Tuning a minibinder against an ArsR family regulator

The binder covers a largely hydrophobic surface of helices and adjoining loops on an ArsR family transcriptional regulator from Bacillales. Every structure and every verdict on binding here was computed, not measured.

Target sequence: MKIPYHPPIESVSFTKVLQALSEPNRVKIIRCLDESGENNCTTYTLRLMLPKSTVSHHIKVLREAGLIQAKIVGKEHFYSLRREEINEKFPGLLDTVIGIEEEDI

Starting binder, 71 residues: SKAAAQARALFEMPLSFLRGSPQKQRDMKEEYDRVMAEEEAAGSGKSGLQIFLKIARRFIAAVERREAAQQ

Modelled complex:
Amino acid sequence: MKIPYHPPIESVSFTKVLQALSEPNRVKIIRCLDESGENNCTTYTLRLMLPKSTVSHHIKVLREAGLIQAKIVGKEHFYSLRREEINEKFPGLLDTVIGIEEEDI
Amino acid sequence: SKAAAQARALFEMPLSFLRGSPQKQRDMKEEYDRVMAEEEAAGSGKSGLQIFLKIARRFIAAVERREAAQQ
């Protein structure tokens, strides 16, 4: 029913997207959404062991950059990658970022 | 290294995404070259994610400095 703001795909720039991805927890959130599809804020809090307000900030940054979309079903907020639109505008970007090796040990 | 190869692959692609902004393409190339040289000299222990973040942050800083100077 409620759809929080995210920019039209035409206004999404690579520079803004890269800025949103220049923080490791935001990259981890993107990977989580890729892995599981739609998720709510509580999932990210638990997986990242971050305060809820910090997770909300990261979600806002990702949404305003145009990487994710949100919907509200009842009292729950669900987030998903704007995969089709981002893949069309920036082919290969999401797959490459998702595939970046994290530090082992 | 594997981390270096991942970083290289990531930043070769974005030049096409910056089509229409030759200055940003030059900024990306310059920061990529600088970071890769620094990591090679340091005997790299960084992961691909750490190298990606370093390049991205430097590129964004360069863009912001240039845009601020144009005001």
């Amino acid at each position: 029913m409620k759809i929080p703001y995210h920019p039209p795909i035409e206004s999404v720039s690579f520079t803004k997207v890269l800025q949103a991805l220049s923080e490791p927890n935001r990259v981890k959130i993107i990977r989580c959404l890729d892995e599981s599809g739609e998720n709510n804020c509580t999932t990210y809090t638990l997986r990242l062991m971050l305060p809820k307000s910090t997770v909300s900030h990261h979600i806002k940054v990702l949404r305003e950059a145009g990487l994710i979309q949100a919907k509200i079903v009842g009292k729950e907020h669900f987030y998903s990658l704007r995969r089709e639109e981002i893949n069309e505008k920036f082919p290969g970007l999401l797959d490459t970022v998702i595939g970046i090796e994290e530090e082992d040990i | 290294s594997k981390a270096a190869a991942q970083a290289r692959a990531l930043f070769e692609m974005p030049l096409s995404f910056l089509r229409g902004s030759p200055q940003k393409q030059r900024d990306m190339k310059e920061e990529y070259d600088r970071v890769m040289a620094e990591e090679e000299a340091a005997g790299s222990g960084k992961s691909g994610l750490q190298i990606f973040l370093k390049i991205a942050r430097r590129f964004i800083a360069a863009v912001e400095r240039r845009e601020a100077a144009q005001q």

At the start, binder helix 1 laid M13, P14, F17 and L18 against a patch around target F14, L93 and T96. Helix 3 surrounded target L18 with F52, A56 and F59, while binder L49 reached target V27 and I100.

The first design made L18→M in helix 1, and the predicted effect was strongly negative. Leucine had rested on target F14, whereas the methionine variant could not be placed reliably. The contacts do not explain why so mild a swap cost so much.

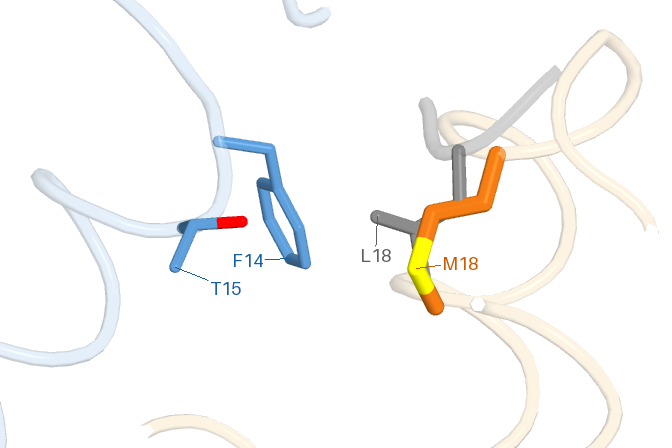
L18→M near target F14 and T15, with the old side chain in gray, the new one in orange and target residues in blue. Only one of the repeated predictions is pictured each time, with dashes for its possible hydrogen bonds; some don't hold up in repeat predictions, and the text doesn't count them.

L53→A in helix 3 had a negative predicted effect. Leucine had covered target S22, E23 and P24, and alanine no longer reached E23. Other binder residues picked up contacts, but binder E64 lost its hydrogen bond to target Q19. A methyl group probably covered this stretch too thinly.

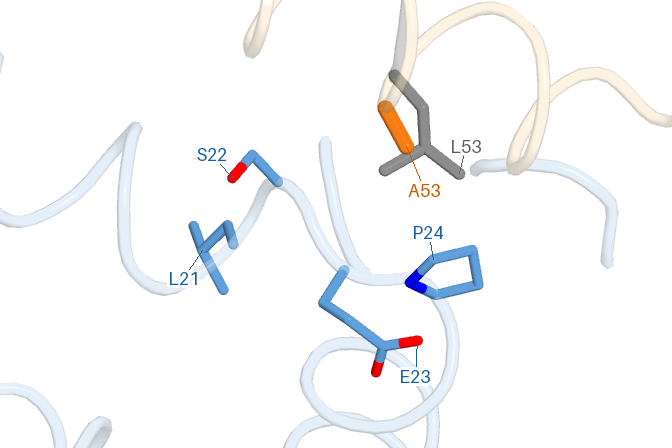
L53→A beside target L21, S22, E23 and P24.

Pairing L18→Y with A56→Y was strongly negative in the prediction. The original residues had touched target F14 and L18, respectively, and no dependable complex emerged with the tyrosines. A ring may have been too bulky for alanine's place on helix 3, though the pair leaves that unproven.

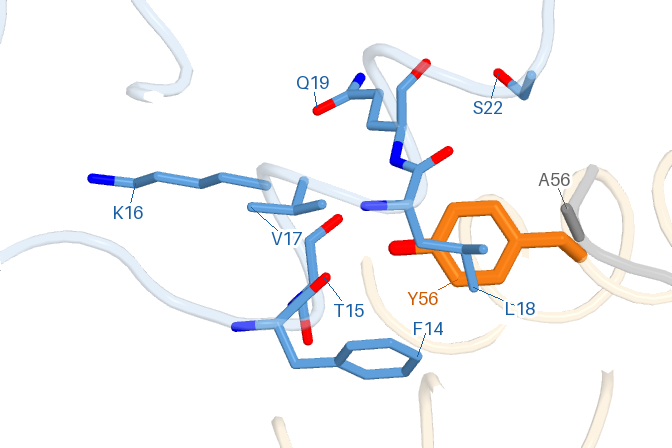
A56→Y, laid onto the earlier design's pose, with target F14 through Q19 and S22.

L18→M together with L53→M also gave a large negative predicted effect. The leucines had met target F14 and the S22 to P24 stretch, but the methionines' contacts were uncertain. Since L18→M had already done poorly alone, this said little about binder position 53.

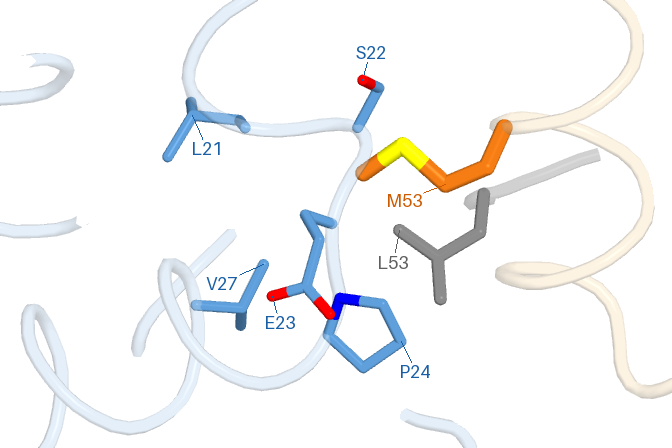
L53→M near target L21 through P24 and V27.

For P14→M with F17→M, both in helix 1, the prediction was sharply negative. Both original residues had touched target F14, and binder F17 also lay against target F90, P91 and L93. The variant had no trustworthy placement. Losing a ring that met two target phenylalanines is a plausible cause, but the mutations were not separated.

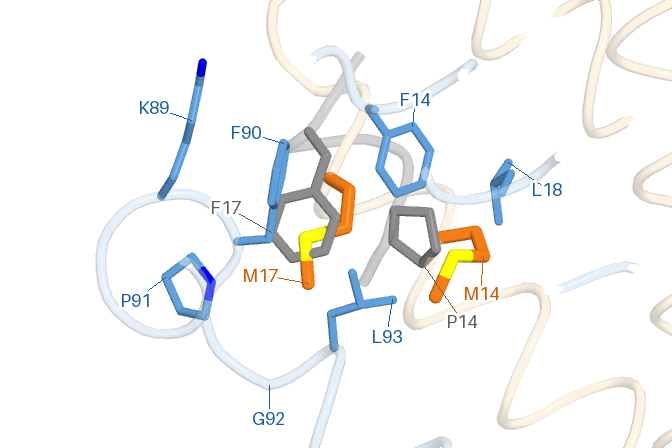
P14→M and F17→M with target residues including F14, F90, P91 and L93.

Q6→M plus L49→V produced a large negative change in predicted binding. Binder Q6 had hydrogen bonded to the backbone of target G99 and E101, while L49 had leaned on target V27, I100 and E102. The new contacts could not be resolved, but methionine cannot donate glutamine's hydrogen bonds and valine has less reach than leucine, so either could have contributed.

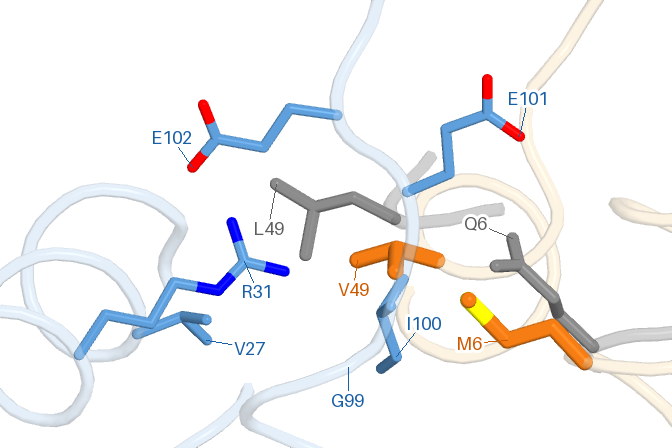
Q6→M and L49→V, laid onto the earlier design's pose, near target V27, R31 and G99 through E102.

With P14→Y and R57→N, the computed effect was again strongly negative. Proline had sat against target F14, and arginine had reached from helix 3 to hydrogen bond with the backbone of target S22. Without a credible bound arrangement, crowding by tyrosine and the shorter reach of asparagine remained guesses. The starting design was still the running best.

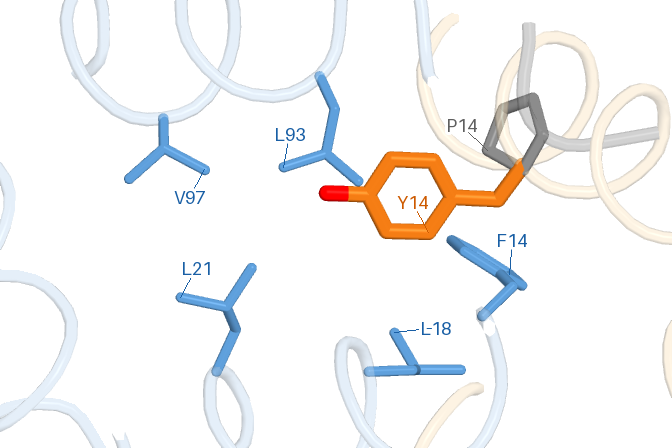
P14→Y among target F14, L18, L21, L93 and V97.

P14→S with S16→R in helix 1 had a positive predicted effect, and this design became the running best. Serine kept the contact with target F14, while binder position 16 had no lasting contact before or after. Binder M13 shifted from target G92 to L93, and binder S47 left target E102 for D104, hydrogen bonding to its backbone. Binder Q6 stopped resting on target E101. Removing a proline may have relaxed the helix, but neither mutation can be credited alone.

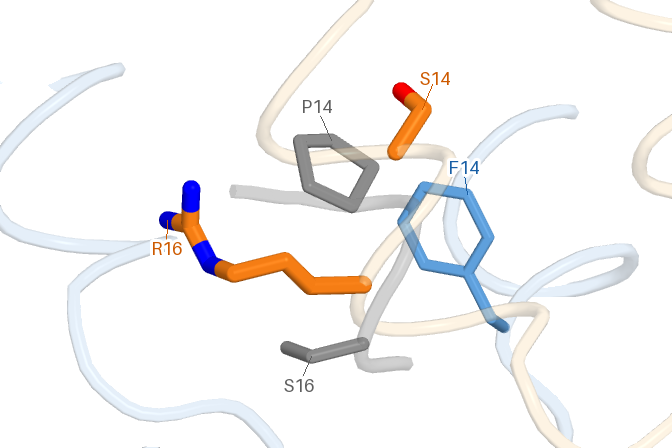
P14→S and S16→R with target F14.

On that background, F59→W and E64→K in helix 3 were predicted to be strongly negative. Tryptophan kept phenylalanine's contact with target L18 and added T15, while lysine only grazed target Q19, as glutamate had. These contacts do not account for the drop, which could reflect the bulkier ring or the charge reversal.

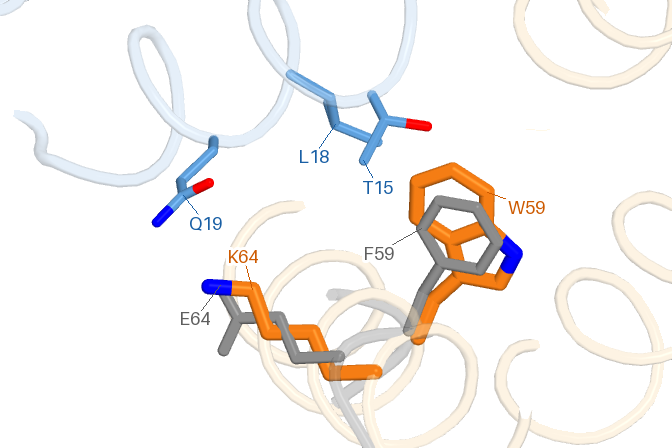
F59→W and E64→K facing target T15, L18 and Q19.

A56→R alone had a large negative predicted effect. Alanine had nestled against target L18, and the arginine variant found no convincing fit. This close approach of helix 3 to the target probably left too little room for a long, charged side chain.

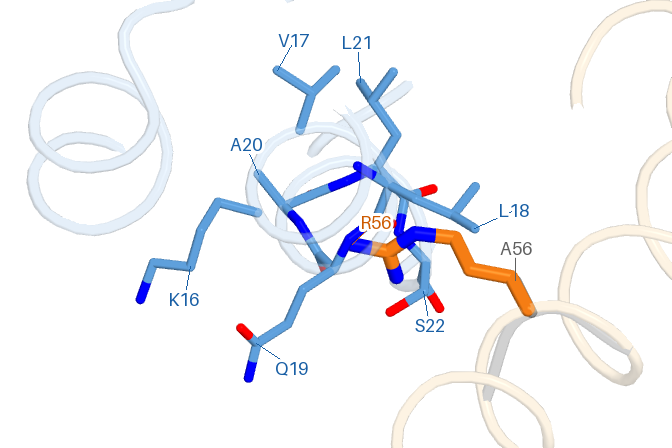
A56→R, laid onto the earlier design's pose, against target K16 through S22.

Combining L18→V with F52→I sent the prediction far in the negative direction. Binder L18 had touched target F14, and binder F52 had touched target L18, but the replacements could not be located with confidence. Both are smaller and beta-branched, which might have weakened the packing or the helices themselves.

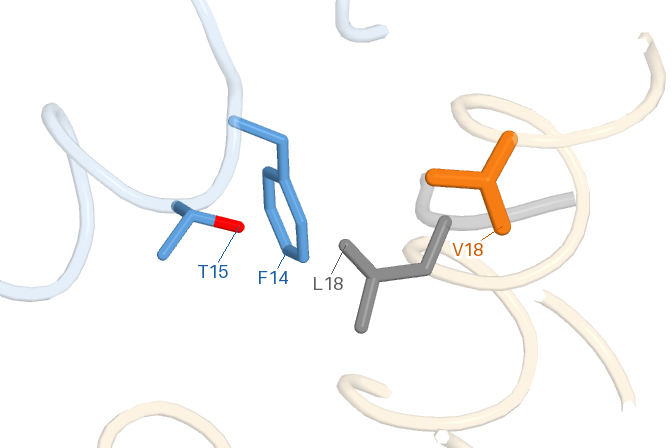
L18→V near target F14 and T15.

G20→D in a loop and A62→R in helix 3 gave a positive predicted effect, and both were carried forward. Neither position made sustained contact with the target before or after, so the contacts offer no explanation. An indirect effect on the binder's fold or charge distribution is possible.

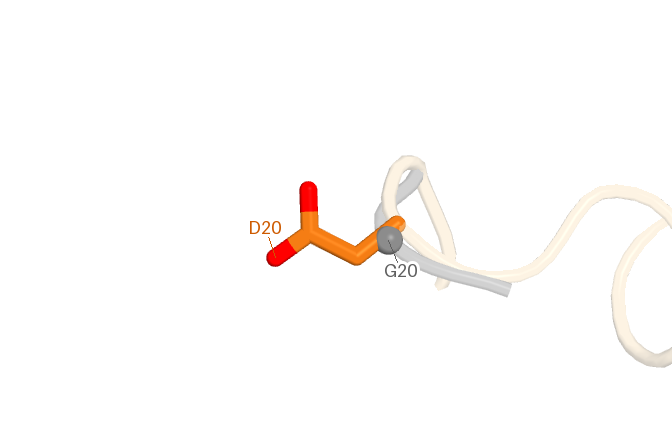
G20→D, with no target residue close enough to be drawn.

Next came L49→F in helix 3, whose positive predicted effect made it the new running best. In the preceding best, leucine had touched target I100 and I105. Phenylalanine kept both and also reached target V27. The larger ring likely filled the space between these aliphatic side chains more completely.

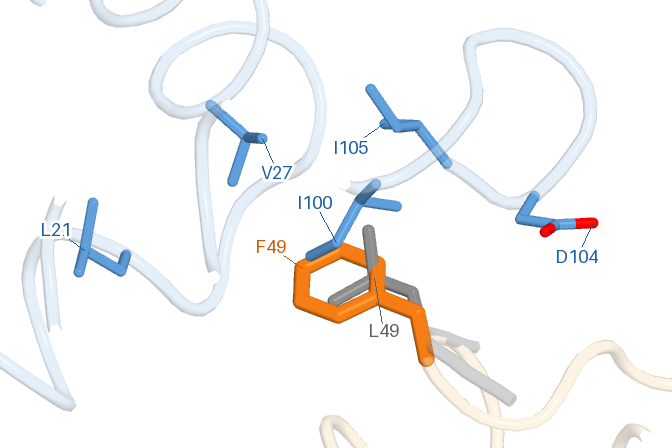
L49→F among target L21, V27, I100, D104 and I105.

A56→V was neutral in the prediction and was not kept. Valine met target L18 just as alanine had. Binder I60 moved from target L18 to T15, and binder K24 gained a hydrogen bond to T15. The site apparently accommodated a small hydrophobic addition without benefiting from it.

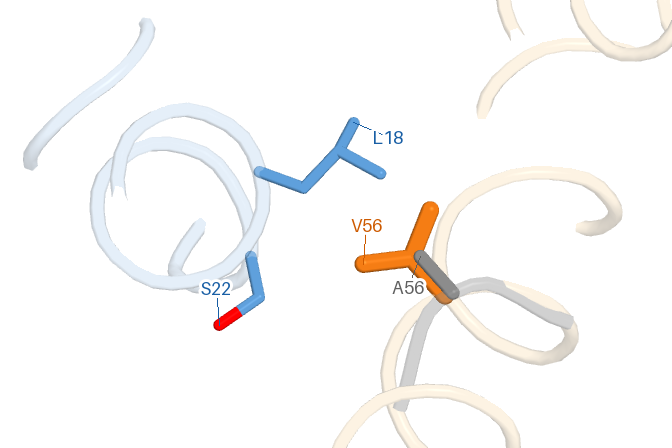
A56→V beside target L18 and S22.

The predicted effect of M13→Y with K24→G was negative. Methionine had lain on target L93 and T96. Tyrosine traded T96 for G92 and hydrogen bonded to the backbone of target P91, G92 and L93. Glycine removed lysine's faint contact with target T15 and may have loosened helix 2. The new hydrogen bonds were not enough to make the pair an improvement.

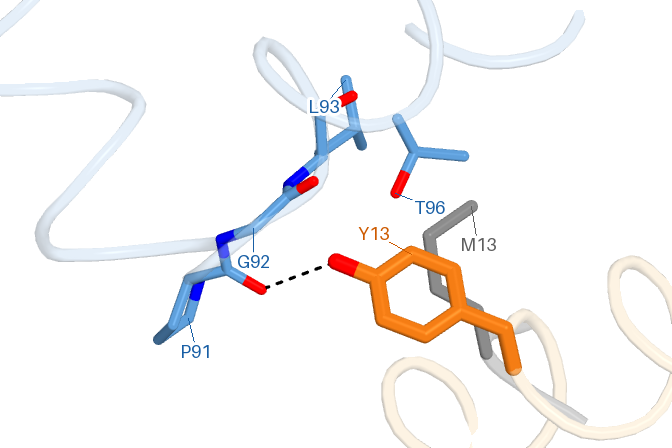
M13→Y with target P91, G92, L93 and T96.

F17→W came out negative for predicted binding. Tryptophan retained the contacts with target F14, F90 and L93, added G92, and hydrogen bonded to the backbone of P91 instead of resting against that residue. Meanwhile, binder M13 lost target L93, suggesting that the larger ring gained ground at its neighbor's expense.

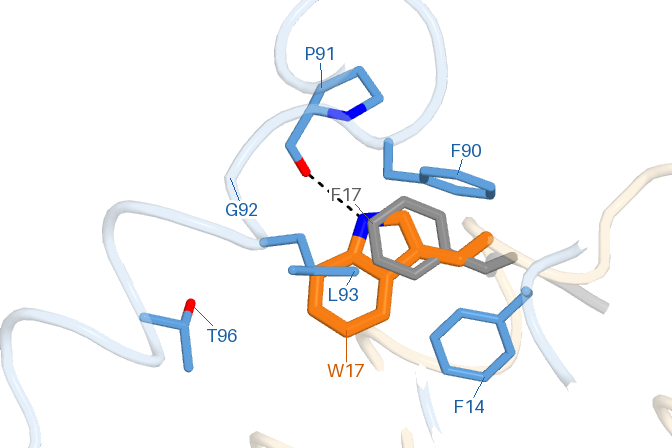
F17→W among target F14, F90 through L93 and T96.

L18→M with A61→E left the prediction essentially unchanged, and neither was adopted. Methionine touched target F14 as leucine had, and position 61 on helix 3 stayed out of steady contact. L18→M had been very costly in the starting design, so its effect seems to depend on context, whether the accumulated mutations or the accompanying glutamate.

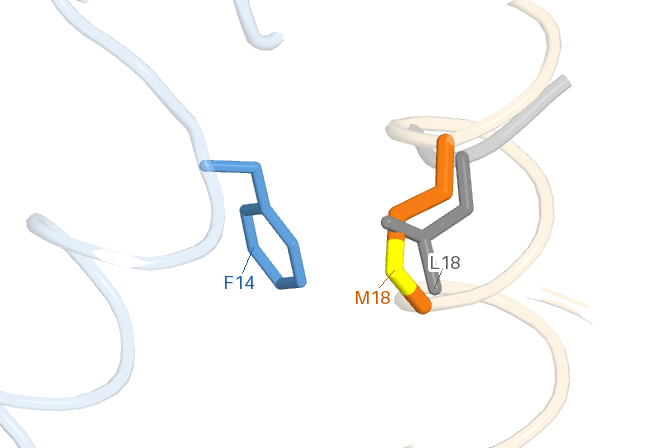
L18→M next to target F14.

M13→H and L18→E together had a negative predicted effect. Histidine gave up methionine's contacts with target L93 and T96. Glutamate stayed against target F14 and added a hydrogen bond to target T15. Polar side chains were probably a poor exchange on this greasy patch, although the share of each is unknown.

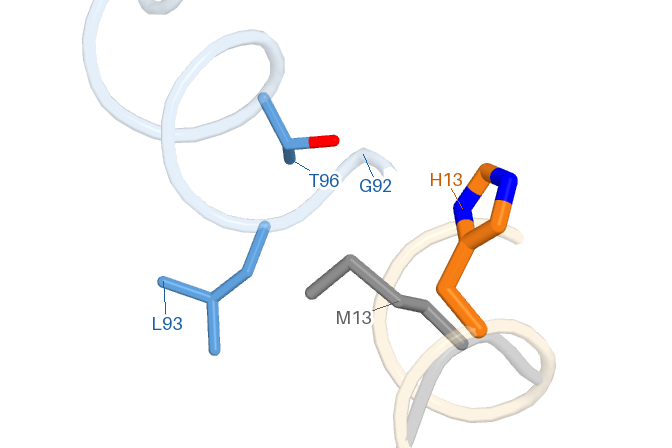
M13→H near target G92, L93 and T96.

For A7→T in helix 1 and K46→L in a loop, the predicted effect was neutral. Neither site engaged the target consistently in either form, and the running best stood.

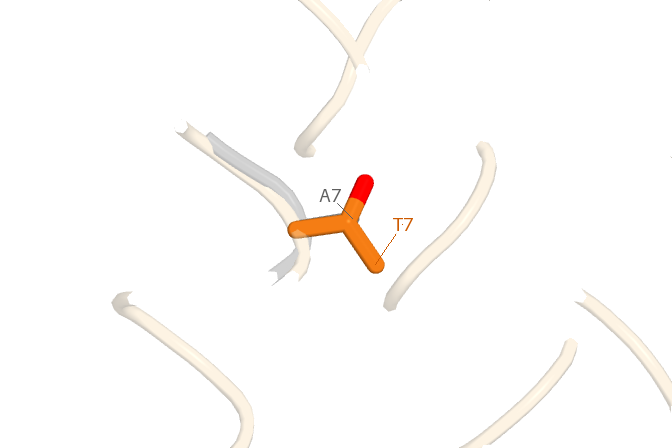
A7→T, with no target residue near enough to be drawn.

The best design overall carried P14→S, S16→R, G20→D, L49→F and A62→R, with a large positive predicted effect relative to the start and a confidently modelled interface.

Final binder: SKAAAQARALFEMSLRFLRDSPQKQRDMKEEYDRVMAEEEAAGSGKSGFQIFLKIARRFIARVERREAAQQ

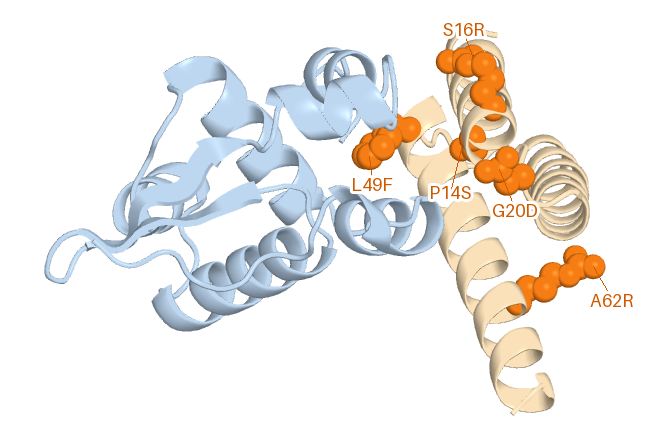
The final complex, with the target in pale blue, the binder in pale orange and side chains that differ from the start as orange spheres.

The predictions favor well-sized hydrophobic side chains on three parts of this target. Around target F14 and L93, they favor binder M13 and F17, with leucine at 18 and serine at 14, the latter tested only alongside R16. Around target L18, they favor keeping binder F52, F59 and I60, with a small residue at 56. Between target V27, I100 and I105, they prefer phenylalanine to leucine at binder position 49. At the edges, binder L53 covers target S22, while binder R57, S47 and Q50 hydrogen bond to the backbone of target S22, D104 and I105, respectively.

The predictions argue against a long side chain at binder position 56, alanine at 53, tryptophan at 17 and, from paired mutations only, polar replacements at 13 and 18. They favor preserving the hydrophobic fit over adding hydrogen bonds at its expense.